# Tuning a minibinder against an Azospirillum metal-binding protein

Our target is a metal-binding protein from Azospirillum: MIHIERRRLLRGGLAFALTGTFVPVVWRPFAADASVPELRVYRDASCGCCGAWVKRMEVEGFSAAVITIDDLPRKKVELGLPASLWSCHSATVGGYVLEGHVPPSSVKRLLSERPNVRGIAVPNMPIGSPGMEMGGRKETYAVMIFAEGANPAVWEWH

Our starting design is a minibinder of 65 residues: DFDDEMKDDPEFYEIYQFLKDKFPYYAKKPEFRDFMKREKKKFKEDGDVAEVMREFRKFMRENKQ

Let's begin with the site, which is mostly loops. One part of the target runs from Asp44 and Ser46 into a helix carrying Cys49. The other, from Asn124 to Glu139, mixes hydrophobic side chains (Met125, Ile127, Met132, Met134) with charged ones, including Glu133 and Arg137. The binder faces this surface mainly with its second and fifth helices.

Bear in mind that the structures and binding effects, however believable, are computed and have not been measured.

## 1. Leucine in place of Phe18

With leucine in place of Phe18, the binder is predicted to associate less readily than the starting design. From the second helix, the phenylalanine rests against the target's Met132, Glu133 and Met134. Leucine is also hydrophobic, but it yields no reliable bound structure, so we can only infer that the broad ring covers this loop better. We keep phenylalanine.

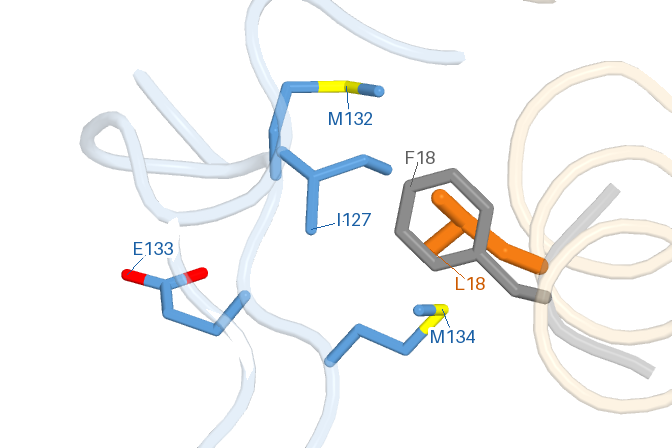
Leucine (orange) in place of Phe18 (gray), with the target's Ile127, Met132, Glu133 and Met134 in blue. Throughout, dashed lines are the polar contacts of just the one model drawn; the text follows the consensus of the predictions, so the two can differ.

## 2. Tyrosine in place of Phe23

With tyrosine in place of Phe23, predicted recognition of the target is far poorer. This loop phenylalanine nestles against the target's Cys49, Met125 and Met132, whereas the variant cannot be placed with confidence. Tyrosine adds only a hydroxyl, which may lack room or a good hydrogen-bond partner among those side chains. Phenylalanine stays.

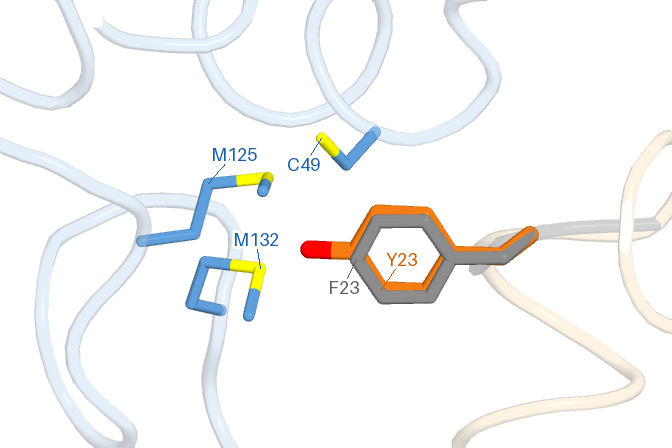
Tyrosine in place of Phe23, overlaid on the earlier pose, with the target's Cys49, Met125 and Met132.

## 3. Aspartate in place of Ala50

Aspartate in place of Ala50 seems to leave predicted affinity intact. The alanine, on the fifth helix, only grazes the target's Glu139, and aspartate brings a second negative charge close to it. You might expect repulsion, but perhaps water screens the charges at this margin. With nothing gained, we retain alanine.

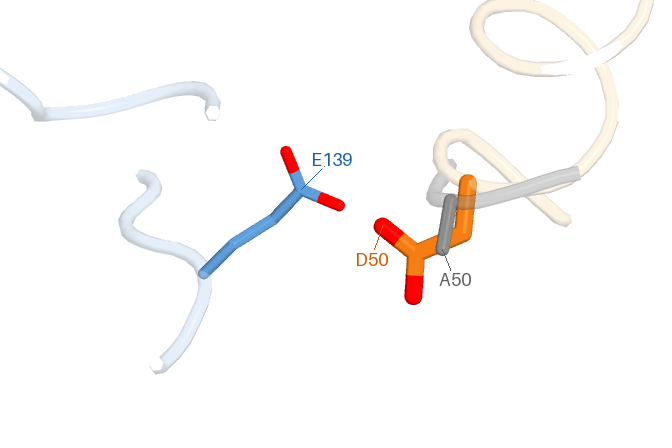
Aspartate in place of Ala50, beside the target's Glu139.

## 4. Aspartate in place of Glu11

With aspartate in place of Glu11, the binder is expected to associate about as readily as the best design so far. The glutamate, on the second helix, merely brushes the target's Arg137, while the shorter aspartate forms a salt bridge with it. That attraction may only just repay the cost of shedding water. We stay with glutamate.

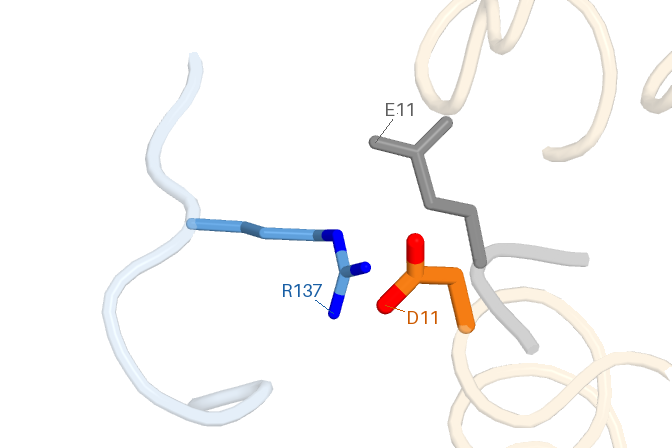
Aspartate in place of Glu11, beside the target's Arg137.

## 5. Lysine in place of Glu14

With lysine in place of Glu14, computed recognition is poorer. This glutamate, a turn further along the second helix, makes a salt bridge with the target's Arg137. Lysine reverses the charge, and no dependable complex emerges. Losing the pairing is the likely cause, and we set the change aside.

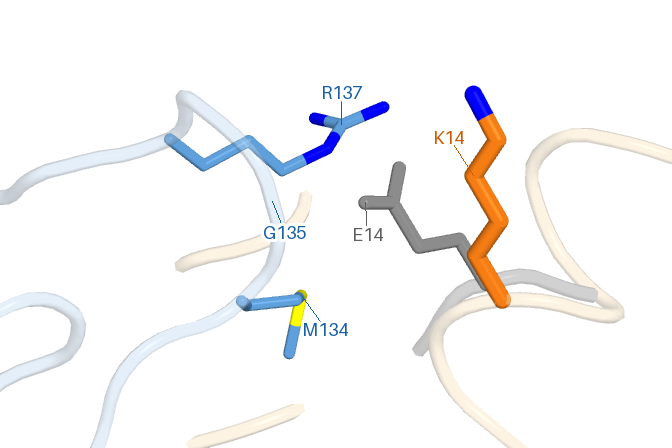
Lysine in place of Glu14, with the target's Met134, Gly135 and Arg137.

## 6. Valine in place of Ile15

Valine in place of Ile15 appears to leave modelled affinity much as it is. Both branched side chains reach from the second helix to the target's Met134, and in the variant the binder's Val49 touches that methionine too. This may make up for valine's missing carbon. Isoleucine remains.

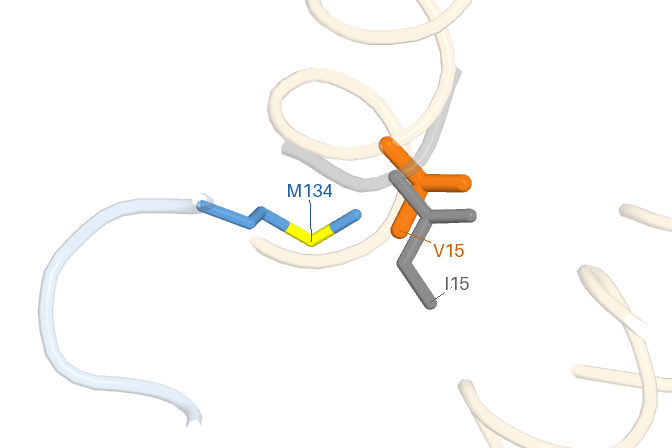
Valine in place of Ile15, beside the target's Met134.

## 7. Histidine in place of Glu14

With histidine in place of Glu14, the binder is predicted to associate far less readily. Histidine is mostly uncharged at neutral pH and cannot reproduce the salt bridge to the target's Arg137. The variant has no trustworthy bound structure, so contacts cannot tell us why it suffers more than the lysine version. We keep glutamate.

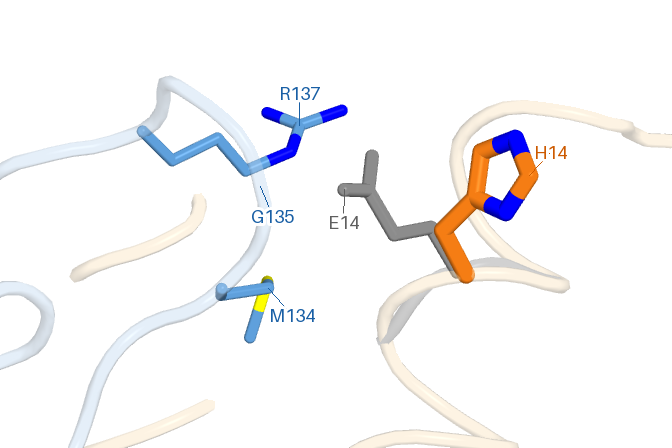
Histidine in place of Glu14, overlaid on the earlier pose, with the target's Met134, Gly135 and Arg137.

## 8. Valine in place of Glu14

With valine in place of Glu14, modelled recognition is poorer. Short and nonpolar, valine offers the target's Arg137 no countercharge, and the binder's placement becomes uncertain. Lysine, histidine and valine are very different replacements, which points to the missing carboxylate as their shared problem. The starting design is still the best design so far.

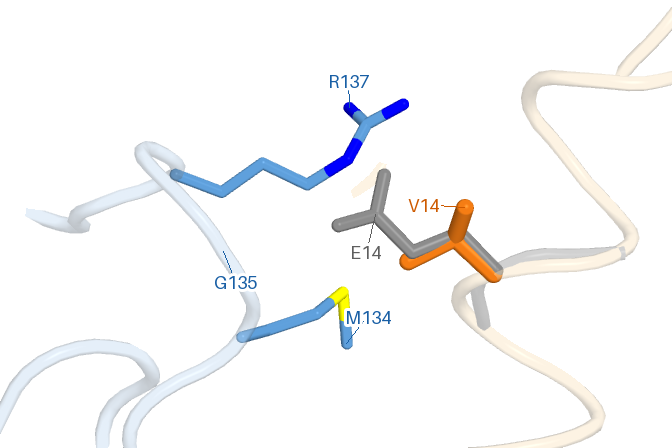
Valine in place of Glu14, overlaid on the earlier pose, with the target's Met134, Gly135 and Arg137.

## 9. Tryptophan in place of Val49

Tryptophan in place of Val49 seems to enhance predicted affinity greatly. From the fifth helix, valine leans only on the target's Arg137. Tryptophan keeps that contact and spreads across the target's Ile127, Met134, Lys138 and Glu139. Remember that charged side chains have hydrocarbon stems, so the wide indole ring probably buries nonpolar surface that valine cannot reach. We carry this change forward.

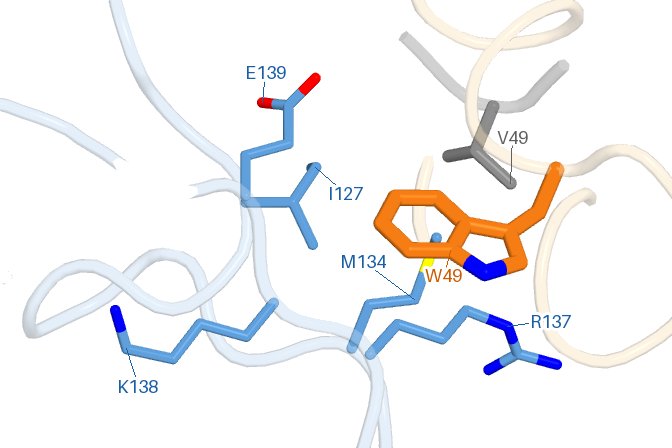
Tryptophan in place of Val49, with the target's Ile127, Met134, Arg137, Lys138 and Glu139.

## 10. Arginine in place of Lys22

With arginine in place of Lys22, the binder is computed to associate more readily than the best design so far. At the end of the second helix, lysine touches the target's Cys49 and hydrogen-bonds to the backbone of its Gly131. Arginine does both, and also lies against the target's Ala52 and forms a salt bridge with its Glu133. The backbones of binder Arg22 and target Cys49 share a hydrogen bond, and the binder's Tyr26 now meets the target's Ser46. Arginine's long reach and forked tip plausibly let it serve several partners at once. We adopt it.

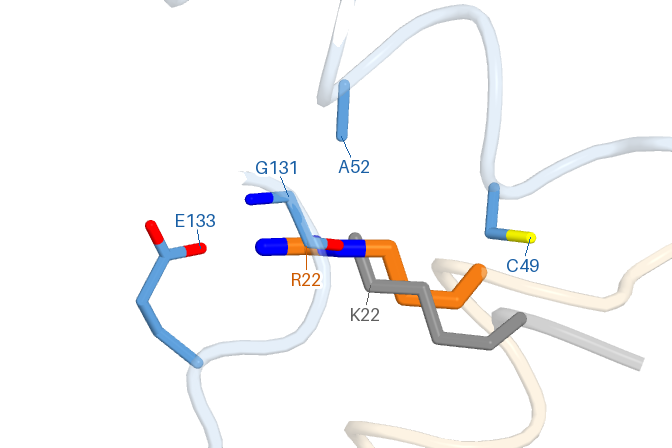
Arginine in place of Lys22, with the target's Cys49, Ala52, Gly131 and Glu133.

## 11. Lysine in place of Arg57

With lysine in place of Arg57, predicted recognition is better. Both side chains hydrogen-bond from the fifth helix to the backbone of the target's Met125. Lysine also settles against that methionine, but gives up arginine's salt bridge to the target's Glu139. Meanwhile, the binder's Trp49 and Met60 lose touch with the target's Lys138 and Met125, respectively. Perhaps the slimmer side chain fits more comfortably, though the contacts do not really explain the gain. Lysine goes forward with Trp49 and Arg22.

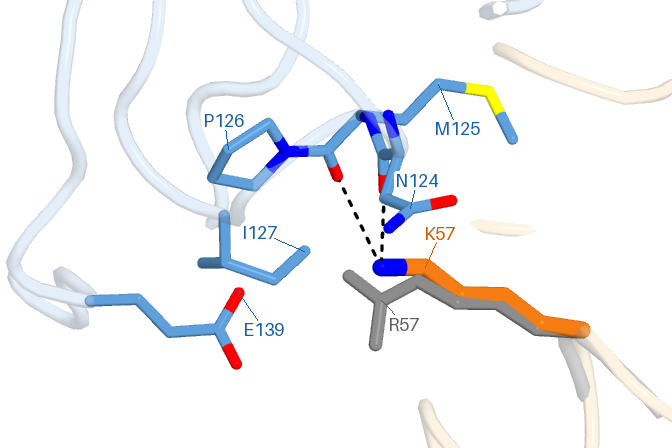
Lysine in place of Arg57, with the target's Asn124, Met125, Pro126, Ile127 and Glu139.

## 12. Proline in place of Trp49

Proline in place of Trp49 seems to diminish computed affinity sharply. We lose the ring that covers the target's Ile127, Met134, Arg137 and Glu139, and no convincing bound arrangement remains. Proline is too small to span that patch, and its constrained backbone might also disturb the helix. Tryptophan stays.

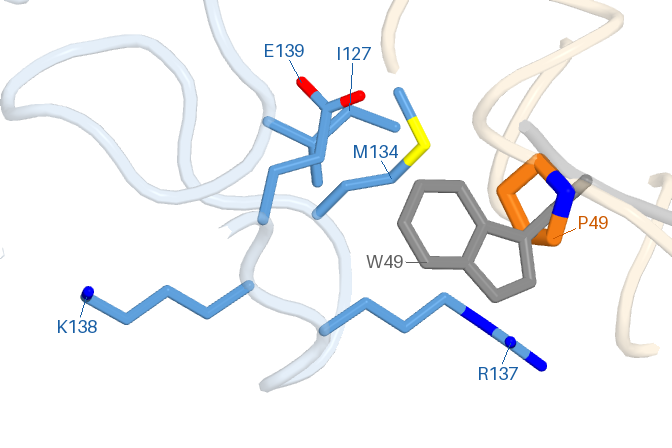
Proline in place of Trp49, with the target's Ile127, Met134, Arg137, Lys138 and Glu139.

## 13. Alanine in place of Arg22

With alanine in place of Arg22, the binder is expected to associate far less readily. Alanine's backbone hydrogen-bonds to the target's Gly48 and Cys49, but a methyl group cannot replace arginine's packing or its links to the target's Gly131 and Glu133. The binder's Tyr26 also leaves the target's Ser46. New contacts, from binder Glu11 to target Arg137 and from binder Pro24 to target Gly48, apparently cannot compensate. We keep arginine.

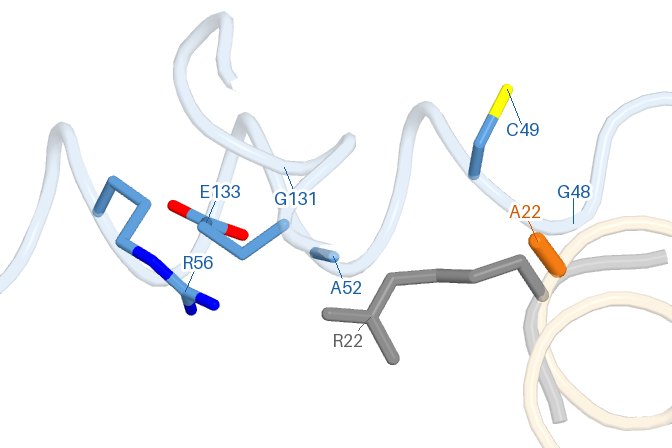
Alanine in place of Arg22, with the target's Gly48, Cys49, Ala52, Arg56, Gly131 and Glu133.

## 14. Valine in place of Trp49

With valine back in place of Trp49, computed recognition is far poorer. Valine reaches the target's Ile127 and Arg137 but misses its Met134 and Glu139. Although binder Glu11 gains a salt bridge to target Arg137, the binder's Phe18 and Met53 part from the target's Ile127 and Met134, respectively. So tryptophan, which we retain, may also help seat its neighbours.

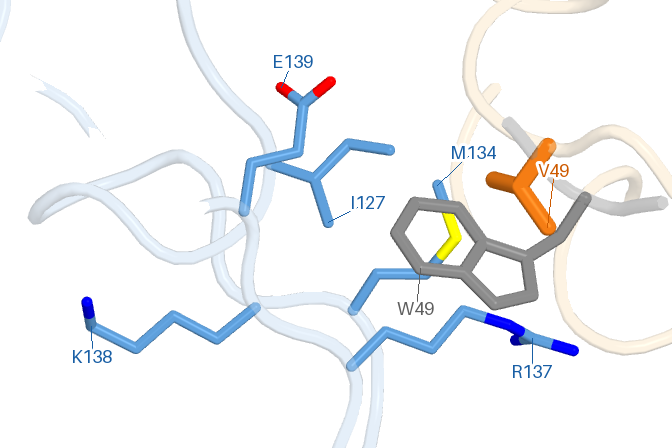
Valine in place of Trp49, with the target's Ile127, Met134, Arg137, Lys138 and Glu139.

## 15. Glutamate in place of Trp49

Glutamate in place of Trp49 appears to weaken predicted affinity severely. It still touches the target's Met134 and Arg137, and even forms a salt bridge with the latter. But the binder's Glu14 loses its own bridge to that arginine, and neither position 49 nor Phe18 now reaches the target's Ile127. We seem to exchange one ion pair for another while sacrificing hydrophobic cover. Tryptophan remains.

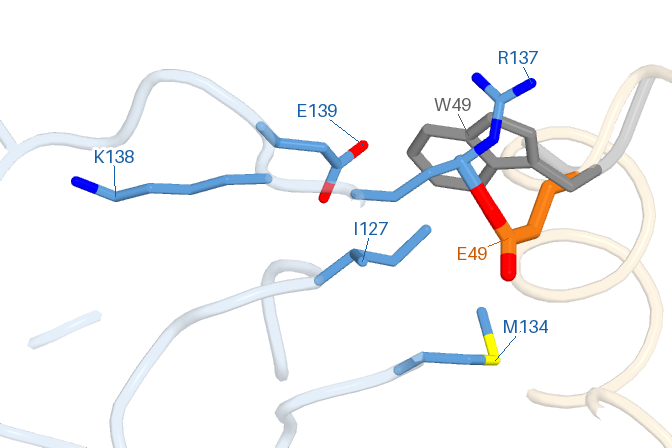
Glutamate in place of Trp49, with the target's Ile127, Met134, Arg137, Lys138 and Glu139.

## 16. Aspartate in place of Pro24

With aspartate in place of Pro24, the binder is predicted to associate about as readily as the best design so far. Proline, at the start of the third helix, only skims the target's Gly48, and aspartate finds no consistent partner. Neither seems to contribute much at the interface, so we leave proline alone.

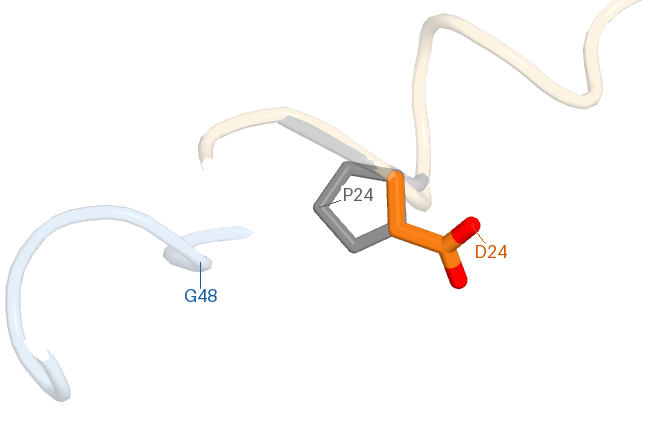
Aspartate in place of Pro24, with the target's Gly48.

## 17. Phenylalanine in place of Arg22

With phenylalanine in place of Arg22, modelled recognition is far poorer. The backbone hydrogen bond to the target's Cys49 survives, and the ring lies against its Ala52 and Gly131. Gone are the hydrogen bond to that glycine and the salt bridge to the target's Glu133. Taken with alanine, this suggests that arginine's polar links matter more than bulk, and outweigh any repulsion from the target's nearby Arg56. Arginine stays.

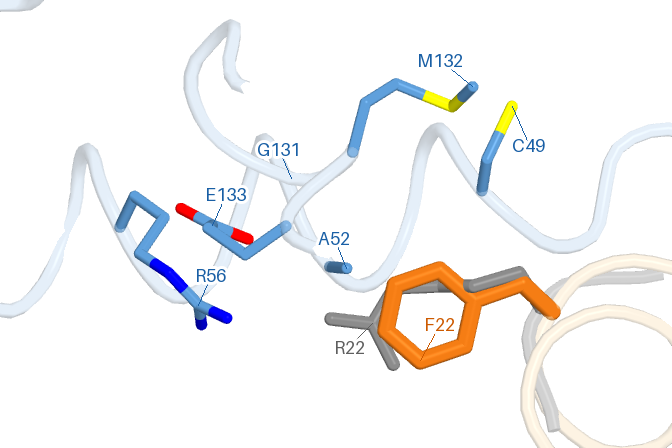
Phenylalanine in place of Arg22, with the target's Cys49, Ala52, Arg56, Gly131, Met132 and Glu133.

## What this target wants from a binder

The best design overall carries tryptophan in place of Val49, arginine in place of Lys22 and lysine in place of Arg57. It is predicted to bind far better than the starting design, with a confidently modelled interface.

Here is its sequence: DFDDEMKDDPEFYEIYQFLKDRFPYYAKKPEFRDFMKREKKKFKEDGDWAEVMREFKKFMRENKQ

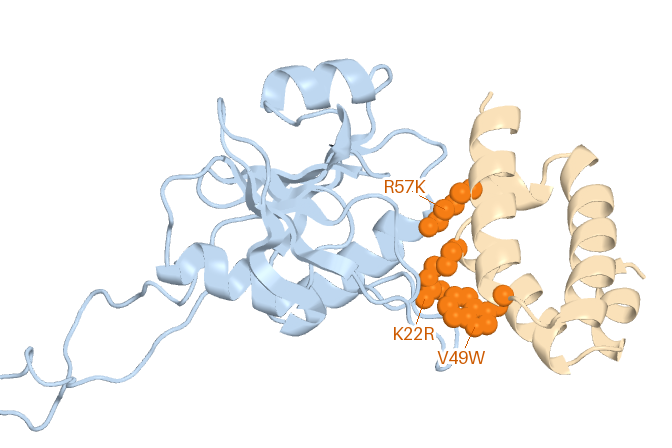
The whole final complex, with the target in pale blue, the binder in pale orange and the changed side chains as orange spheres.

So what do the predictions favor? At binder position 49, they favor a large aromatic ring, tryptophan, spanning the target's Ile127, Met134, Arg137 and Glu139. At position 22, they favor arginine, linking to the target's Gly131 backbone and Glu133. At position 57, they prefer lysine to arginine against the target's Met125, for less clear reasons. They also favor keeping an acid at position 14, opposite the target's Arg137, and phenylalanines at 18 and 23 against the methionine-rich loop.

Binder positions 11, 15, 24 and 50 each tolerate the one replacement tried. The predictions argue against shrinking the side chain at 18 or 49, adding a hydroxyl at 23, or removing the charge at 14 or 22. They give no reliable reward for a new salt bridge alone, least of all when it costs hydrophobic coverage.